The target is a transcriptional regulator with an XRE-family helix-turn-helix domain, and the sequence shown may be just one domain of the protein. Its site is mostly helical and mixes nonpolar and aromatic side chains with arginines and histidines.

Target sequence: MRPRNNAAMQRYREEYHRCCGDLVRQLRTEKGWSLADFSRETGISVPWLRKFEENRLTTNYSMRLQMQMVQALGFGVMEIHQFYKRVDEMTETSVGPPPWLINNKKERTSKMGGSDRGSS

Starting design, an 81-residue minibinder: MSKKARKLLEMFAKGEDPKEVAELAIEVVEKSKKQGMKMVALMILMVISQKHPSLRSELASIIEDAFDSIDFPPSESDLEQ

Backbone model:
């Protein structure tokens, strides 16, 4: 359980998952792959892949399956952080920066008068 | 990016001793507050497990437990170093 159940954090998380599915779909279609092609390349069923891309899976879907998809799309060990960075960028474009960065920004501004509690 | 996560990527890229790389990757998986870096460390462990059968049995449960524990996006609690 996350210690902060902030509505803004939840909104960012939900959009992150949507953007993750969108990026996977974008990359798959750029390769000219149907869902059947993607299924063959990953060993993952078409129904599961469709639900992932459409953000219809729950937040508890298997990270091993996600790694297999992203590797098939060209993101190996040295590239996989770039996939997640692109998702972050897409999410920020959609709903703004991560809420915890906004809090850090506000705390940095308040340090001019006093520094007792500068961060959240 | 933490010092340990940066060191891990550097050691892996240089092809340093796989046991030492695996030990650092395990530490990153267990202690990192950043889920993206846990994923990098996990992928490194899988590569080492595949290339070095002598380490495979030692790493197997660690890899499975880590996959079960990773949640994305990175949690707001990951803001604590």
């Amino acid at each position: 359980m996350r210690p902060r159940n902030n509505a803004a954090m939840q909104r960012y998380r939900e959009e992150y998952h949507r953007c993750c599915g969108d990026l996977v779909r974008q990359l798959r279609t750029e390769k000219g792959w149907s869902l059947a092609d993607f299924s063959r390349e990953t060993g993952i069923s078409v129904p599961w892949l469709r639900k992932f891309e459409e953000n219809r899976l729950t937040t508890n879907y298997s990270m091993r399956l996600q790694m297999q998809m992203v590797q098939a799309l060209g993101f190996g060990v040295m590239e996989i952080h770039q996939f997640y960075k692109r998702v972050d960028e897409m999410t920020e474009t959609s709903v703004g920066p991560p809420p915890w960065l906004i809090n850090n920004k506000k705390e940095r501004t308040s340090k001019m008068g006093g520094s007792d509690r500068g961060s959240s | 990016m933490s010092k340990k996560a940066r060191k891990l990527l550097e050691m892996f890229a240089k092809g340093e001793d796989p046991k030492e790389v695996a030990e650092l990757a395990i530490e990153v998986v267990e202690k990192s507050k950043k889920q993206g870096m846990k994923m990098v460390a996990l992928m490194i462990l899988m590569v080492i497990s595949q290339k070095h059968p002598s380490l495979r049995s030692e790493l197997a449960s660690i890899i499975e437990d880590a996959f079960d524990s990773i949640d994305f996006p990175p949690s707001e609690s990951d803001l604590e170093q």

All structures and binding outcomes here come from computation, not measurement. Every change is made in the binder, and the starting design is the first running best.

## Design 1: F67L, F72H, E76G

Binder Phe67, in helix 4, packs on target Met63, Arg64 and Met67. Its loop residue Phe72 lies against a target patch including Tyr16, His17, Cys20 and Met63, while its helix 5 Glu76 touches target Arg2, Arg4 and Met9. Together, the changes are predicted to hurt binding. The model cannot place this binder reliably, so no single change can be blamed.

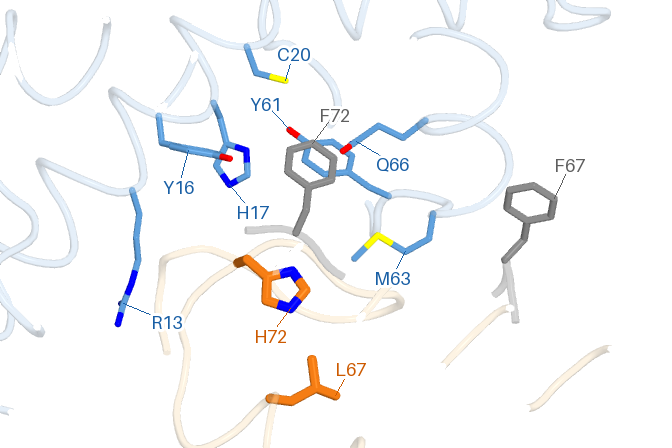
F72H and F67L are shown near target Tyr16, His17, Met63 and Gln66, with old side chains gray, new ones orange and target residues blue. Throughout, dashed lines are the polar contacts of just the one model drawn; the text goes by what most predictions agree on, which may be fewer bonds.

## Design 2: F12H, P73E

Binder Phe12, in helix 1, touches target Val77, and its loop residue Pro73 rests on target Arg13 and Tyr16. Carrying these changes, the binder is expected to bind worse than the running best. No dependable pose emerges. Both substitutions put polar groups at packing positions, which may be the cost.

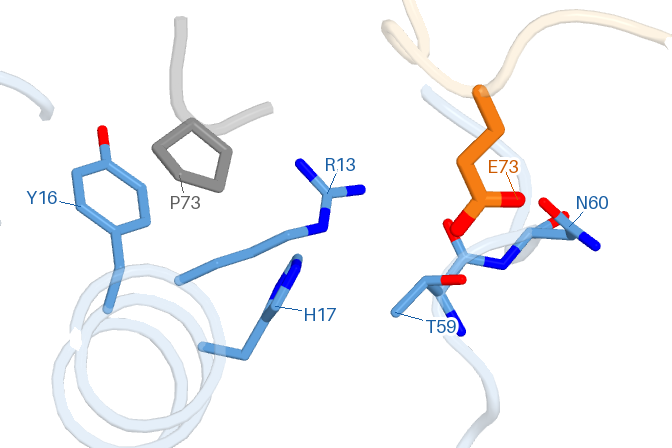
P73E is overlaid on the earlier pose, near target Arg13, Tyr16 and His17.

## Design 3: F12V, F67Y

Binder Phe12 contacts target Val77, and binder Phe67 contacts target Met63, Arg64 and Met67. With both replaced, predicted affinity falls. The pose is uncertain, leaving open whether the shorter valine or the added hydroxyl is responsible.

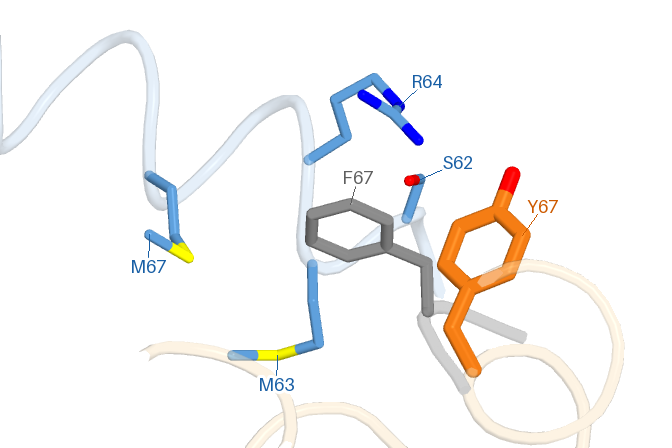
F67Y is shown with target Ser62, Met63, Arg64 and Met67.

## Design 4: E64D, I70V

Binder Glu64, in helix 4, forms a salt bridge with target Arg64, and its loop residue Ile70 grazes target Met63. Shortening both is predicted to weaken binding. There is no trustworthy pose, though aspartate may reach the arginine less easily.

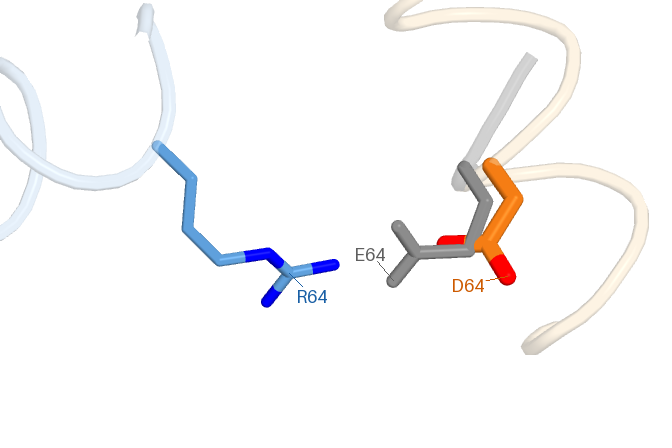
E64D is overlaid on the earlier pose, beside target Arg64.

## Design 5: F67L, D68N

Binder Phe67 packs on target Met63, Arg64 and Met67, while its neighbor Asp68 has no steady contact. This design is expected to bind better and becomes the running best. Binder Leu67 packs on target Arg64 and Met67 and makes backbone hydrogen bonds with target Met63 and Arg64. Binder Asn68 only brushes the target. Leucine may let the backbones approach more closely, although neither change is tested alone and F67L also appears in the weaker design 1.

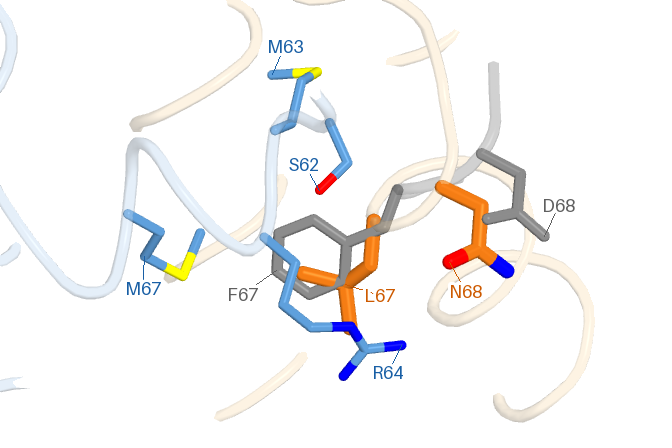
F67L and D68N are shown with target Ser62, Met63, Arg64 and Met67.

## Design 6: F12Y

Binder Phe12 rests on target Val77. With tyrosine here, predicted affinity rises, and the change is carried forward. The ring keeps its contact, while binder Leu67 and Ile70 gain packing on target Met63 and some nearby backbone bonds disappear. The hydroxyl shows no hydrogen bond to the target, so the contacts do not clearly explain the gain.

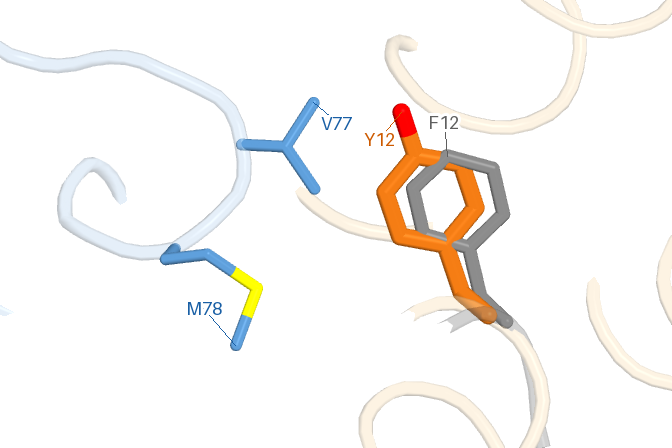
F12Y is shown with target Val77 and Met78.

## Design 7: S54D, F72Q

Binder Ser54, in helix 4, has no steady contact, and binder Phe72 now packs on target Tyr16 and Trp100. The pair is predicted to hurt binding. Binder Asp54 stays clear of the target, while its Gln72 touches target Asn60 instead. Lost aromatic packing is a plausible cause.

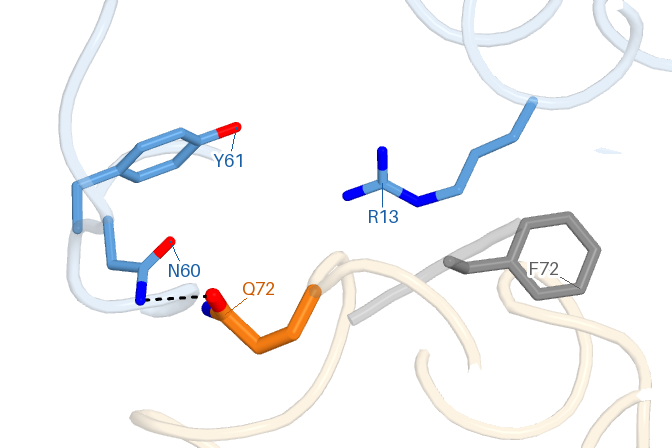
F72Q is shown near target Arg13, Asn60 and Tyr61, with the old binder overlaid on the new pose.

## Design 8: A13Q, V40A, M43A

Binder Ala13, in helix 1, makes no lasting contact. In helix 3, its Val40 touches target Ile80 and His81, and its Met43 spans target Met67, Gln71, Gly76, Val77 and Ile80. This design is expected to bind better and takes over as the running best. Binder Gln13 reaches target Met78, its Ala40 barely meets the target, and its Ala43 keeps only target Met67. Smaller side chains may seat helix 3 more comfortably, but the glutamine could equally account for the gain.

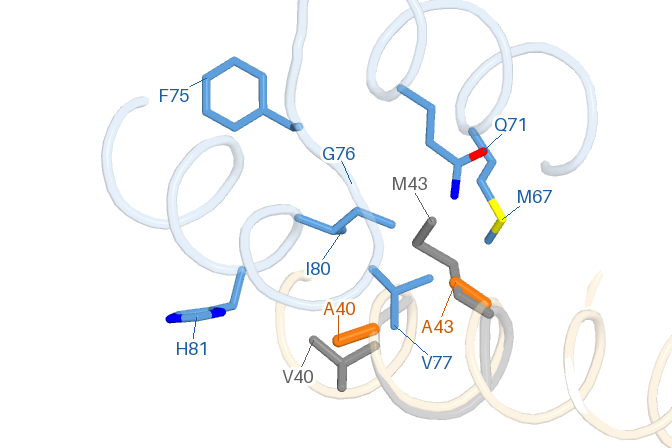
M43A and V40A are shown with target Met67, Gln71, Val77, Ile80 and His81.

## Design 9: D71H, L79T

The binder's loop residue Asp71 forms a salt bridge with target Arg13, and its helix 5 Leu79 packs on target Met9 and Trp100. After these changes, affinity will probably decrease. Binder His71 has no steady partner, and its Thr79 keeps only target Trp100. Either the lost bridge or the reduced nonpolar packing could be responsible.

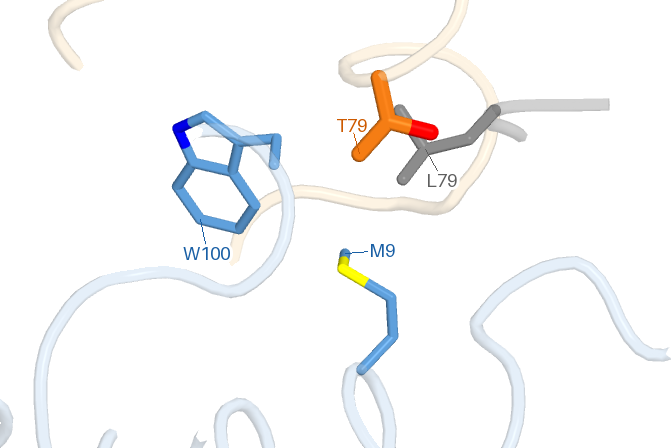
L79T is shown with target Met9 and Trp100.

## Design 10: Q35T, M39T

In helix 3, binder Gln35 hydrogen-bonds to target Tyr16 and Gln66 and packs on target Tyr84. Binder Met39 lies against target Met63, Met67 and Tyr84. The two threonines are predicted to weaken binding greatly. Binder Thr35 loses the hydrogen bonds. Its Thr39 keeps methionine's partners and adds target Ile80, but a short, polar side chain may fill this greasy site poorly.

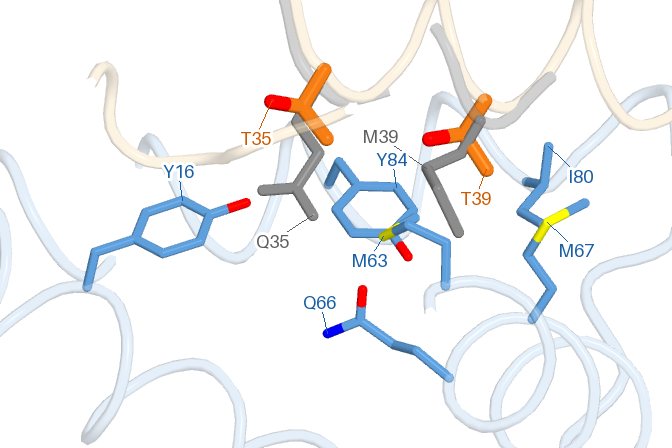
M39T and Q35T are shown with target Tyr16, Met63, Gln66, Met67, Ile80 and Tyr84.

## Design 11: F72L

In the running best, binder Phe72 makes a backbone hydrogen bond to target His17. Carrying leucine, the binder is expected to bind worse. That bond survives, while packing by binder Gln35 and Ala43 lapses. The local contacts explain little, but nonpolar character alone appears insufficient here.

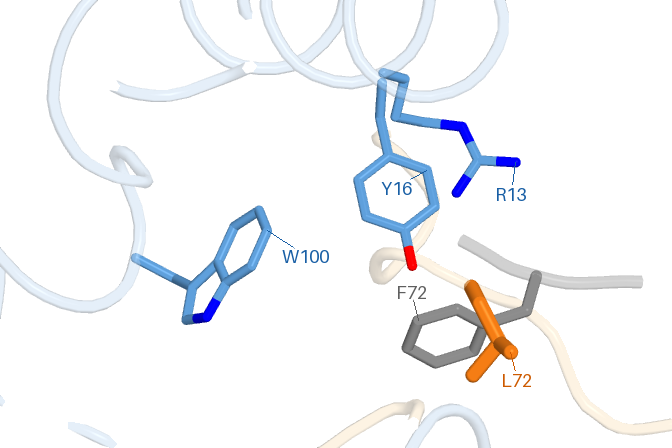
F72L is shown with target Arg13, Tyr16 and Trp100.

## Design 12: S69N, D71A

Binder Ser69, in helix 4, has no steady contact, and binder Asp71 pairs with target Arg13. With these changes, predicted affinity increases, giving a new running best. Neither new residue holds the target, but binder Phe72 gains packing on target His17, Cys20 and Met63. The loop may settle better without the salt bridge. Since the bridge is dispensable here, the loss in design 9 may stem from L79T or from histidine itself.

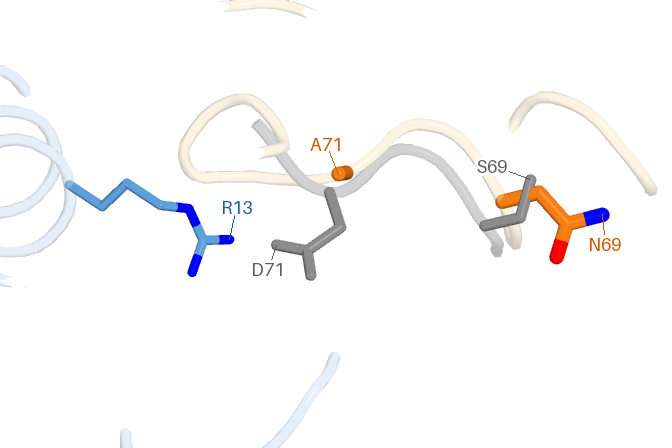
D71A and S69N are shown with target Arg13.

## Design 13: Q35K, L79Q

Binder Gln35 touches target Tyr84, and binder Leu79 packs on target Met9, Tyr12 and Arg13. The changes are predicted to hurt binding. Binder Lys35 adds packing on target Tyr16 and a hydrogen bond to target Gln66, but binder Gln79 leaves leucine's partners for target Trp100. Losing the leucine's packing may outweigh the added bond.

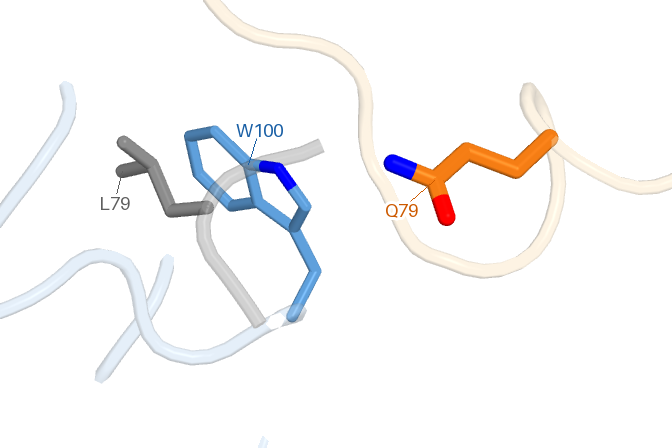
L79Q is shown with target Trp100, with the old binder overlaid on the new pose.

## Design 14: M39Q

Binder Met39 sits against target Met63, Met67 and Tyr84. Carrying glutamine, the binder is expected to bind far worse, and it cannot be placed with confidence. Glutamine is similar in length to methionine, so its polar amide is the likely problem, consistent with the threonine in design 10.

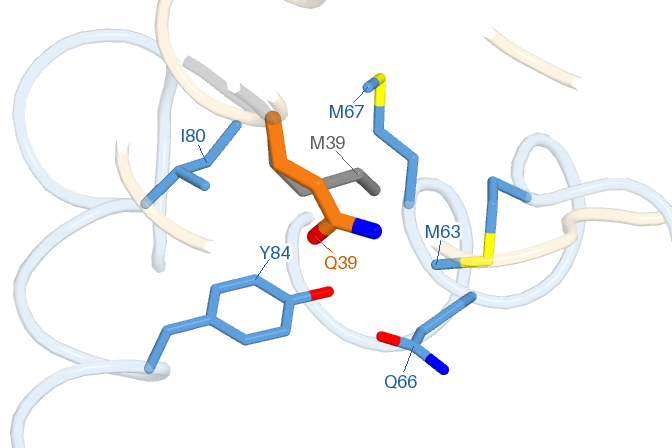
M39Q is overlaid on the earlier pose, near target Met63, Met67, Ile80 and Tyr84.

## Design 15: Q35H, F72V, E80M

Binder Gln35 touches target Tyr84, and its Phe72 covers target Tyr16, His17, Cys20, Met63 and Gln66. Its helix 5 Glu80 grazes target Met9 and Trp100. With all three replaced, affinity will probably fall. Binder His35 keeps its contact and Met80 stays peripheral, but Val72 no longer reaches target Cys20 or Gln66. Valine may be too small for the patch.

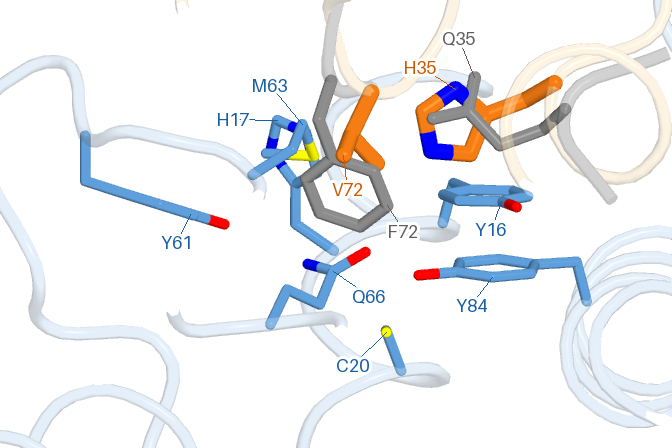
F72V and Q35H are shown with target Tyr16, His17, Cys20, Met63, Gln66 and Tyr84.

## Design 16: F72H

Binder Phe72 covers the same patch, from target Tyr16 to Gln66. Histidine here is predicted to hurt binding severely. It packs only on target Tyr16, and binder Pro73, Pro74 and Leu79 pick up contact with target Trp100. The smaller, more polar ring apparently cannot hold the loop in place.

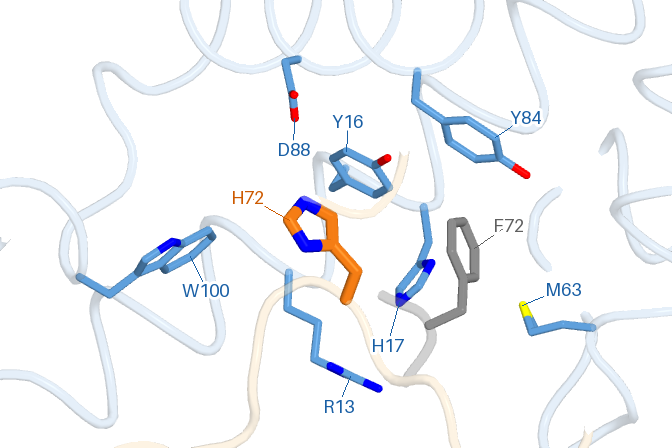
F72H is shown with target Arg13, Tyr16, His17, Met63 and Trp100.

## Design 17: A40L, L67I, L79M

Binder Ala40 skims target Val77 and Ile80, its Leu67 packs on target Met63 and Arg64, and its Leu79 rests on target Met9, Tyr12 and Arg13. This design is expected to bind far worse than the running best. Binder Leu40 packs on target Ile80, binder Ile67 keeps its backbone bond to target Met63 but loses the packing there, and binder Met79 has no steady contact. All three remain nonpolar, which points to shape, though their effects cannot be separated.

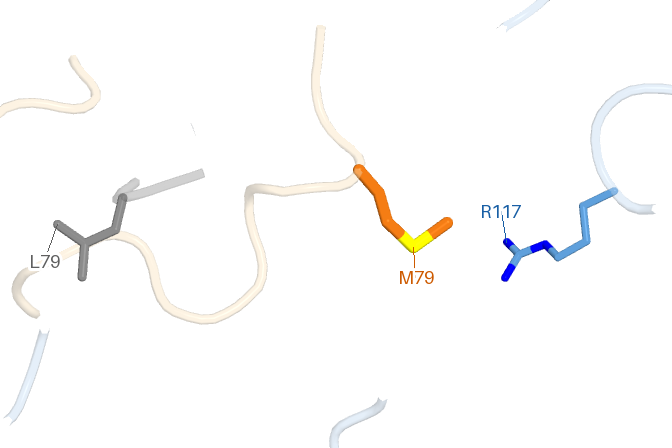
L79M is shown with target Arg117, with the old binder overlaid on the new pose.

## The resulting binder

Design 12 is the best overall, carrying F12Y, A13Q, V40A, M43A, F67L, D68N, S69N and D71A. It is predicted to bind far better than the start, with a confidently modelled interface.

Final sequence: MSKKARKLLEMYQKGEDPKEVAELAIEVVEKSKKQGMKMAALAILMVISQKHPSLRSELASIIEDALNNIAFPPSESDLEQ

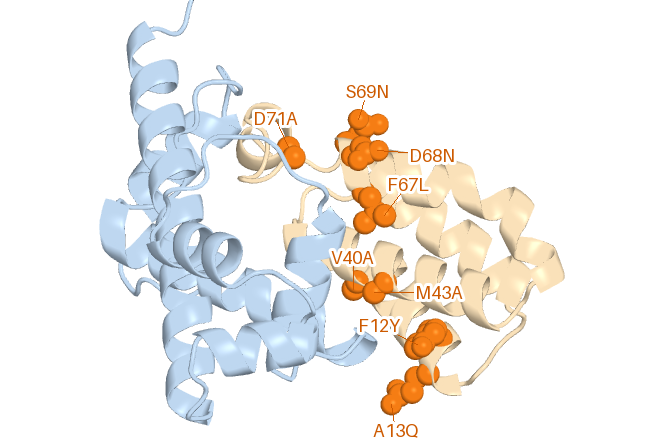
The final complex shows the target in pale blue and the binder in pale orange, with side chains that differ from the start as orange spheres.

## What the target wants

The predictions favor two nonpolar anchors on the binder: Met39 against target Met63, Met67 and Tyr84, and Phe72 against target Tyr16, His17, Cys20, Met63 and Gln66. Every design replacing either fares worse. At binder position 12, tyrosine is preferred to phenylalanine beside target Val77 and Met78.

Evidence from combined changes is less certain. It favors binder Leu67 against target Met63 and Arg64, Leu79 against target Met9, Tyr12 and Arg13, and Pro73 against target Arg13 and Tyr16. It also supports small residues at binder positions 40 and 43, glutamine at 13 and 35, and the salt bridge from binder Glu64 to target Arg64. The bridge from binder position 71 can be given up.

The predictions argue most strongly against polar side chains at binder positions 39 and 72, and also against exchanging the phenyl ring at 72 for a smaller aliphatic group.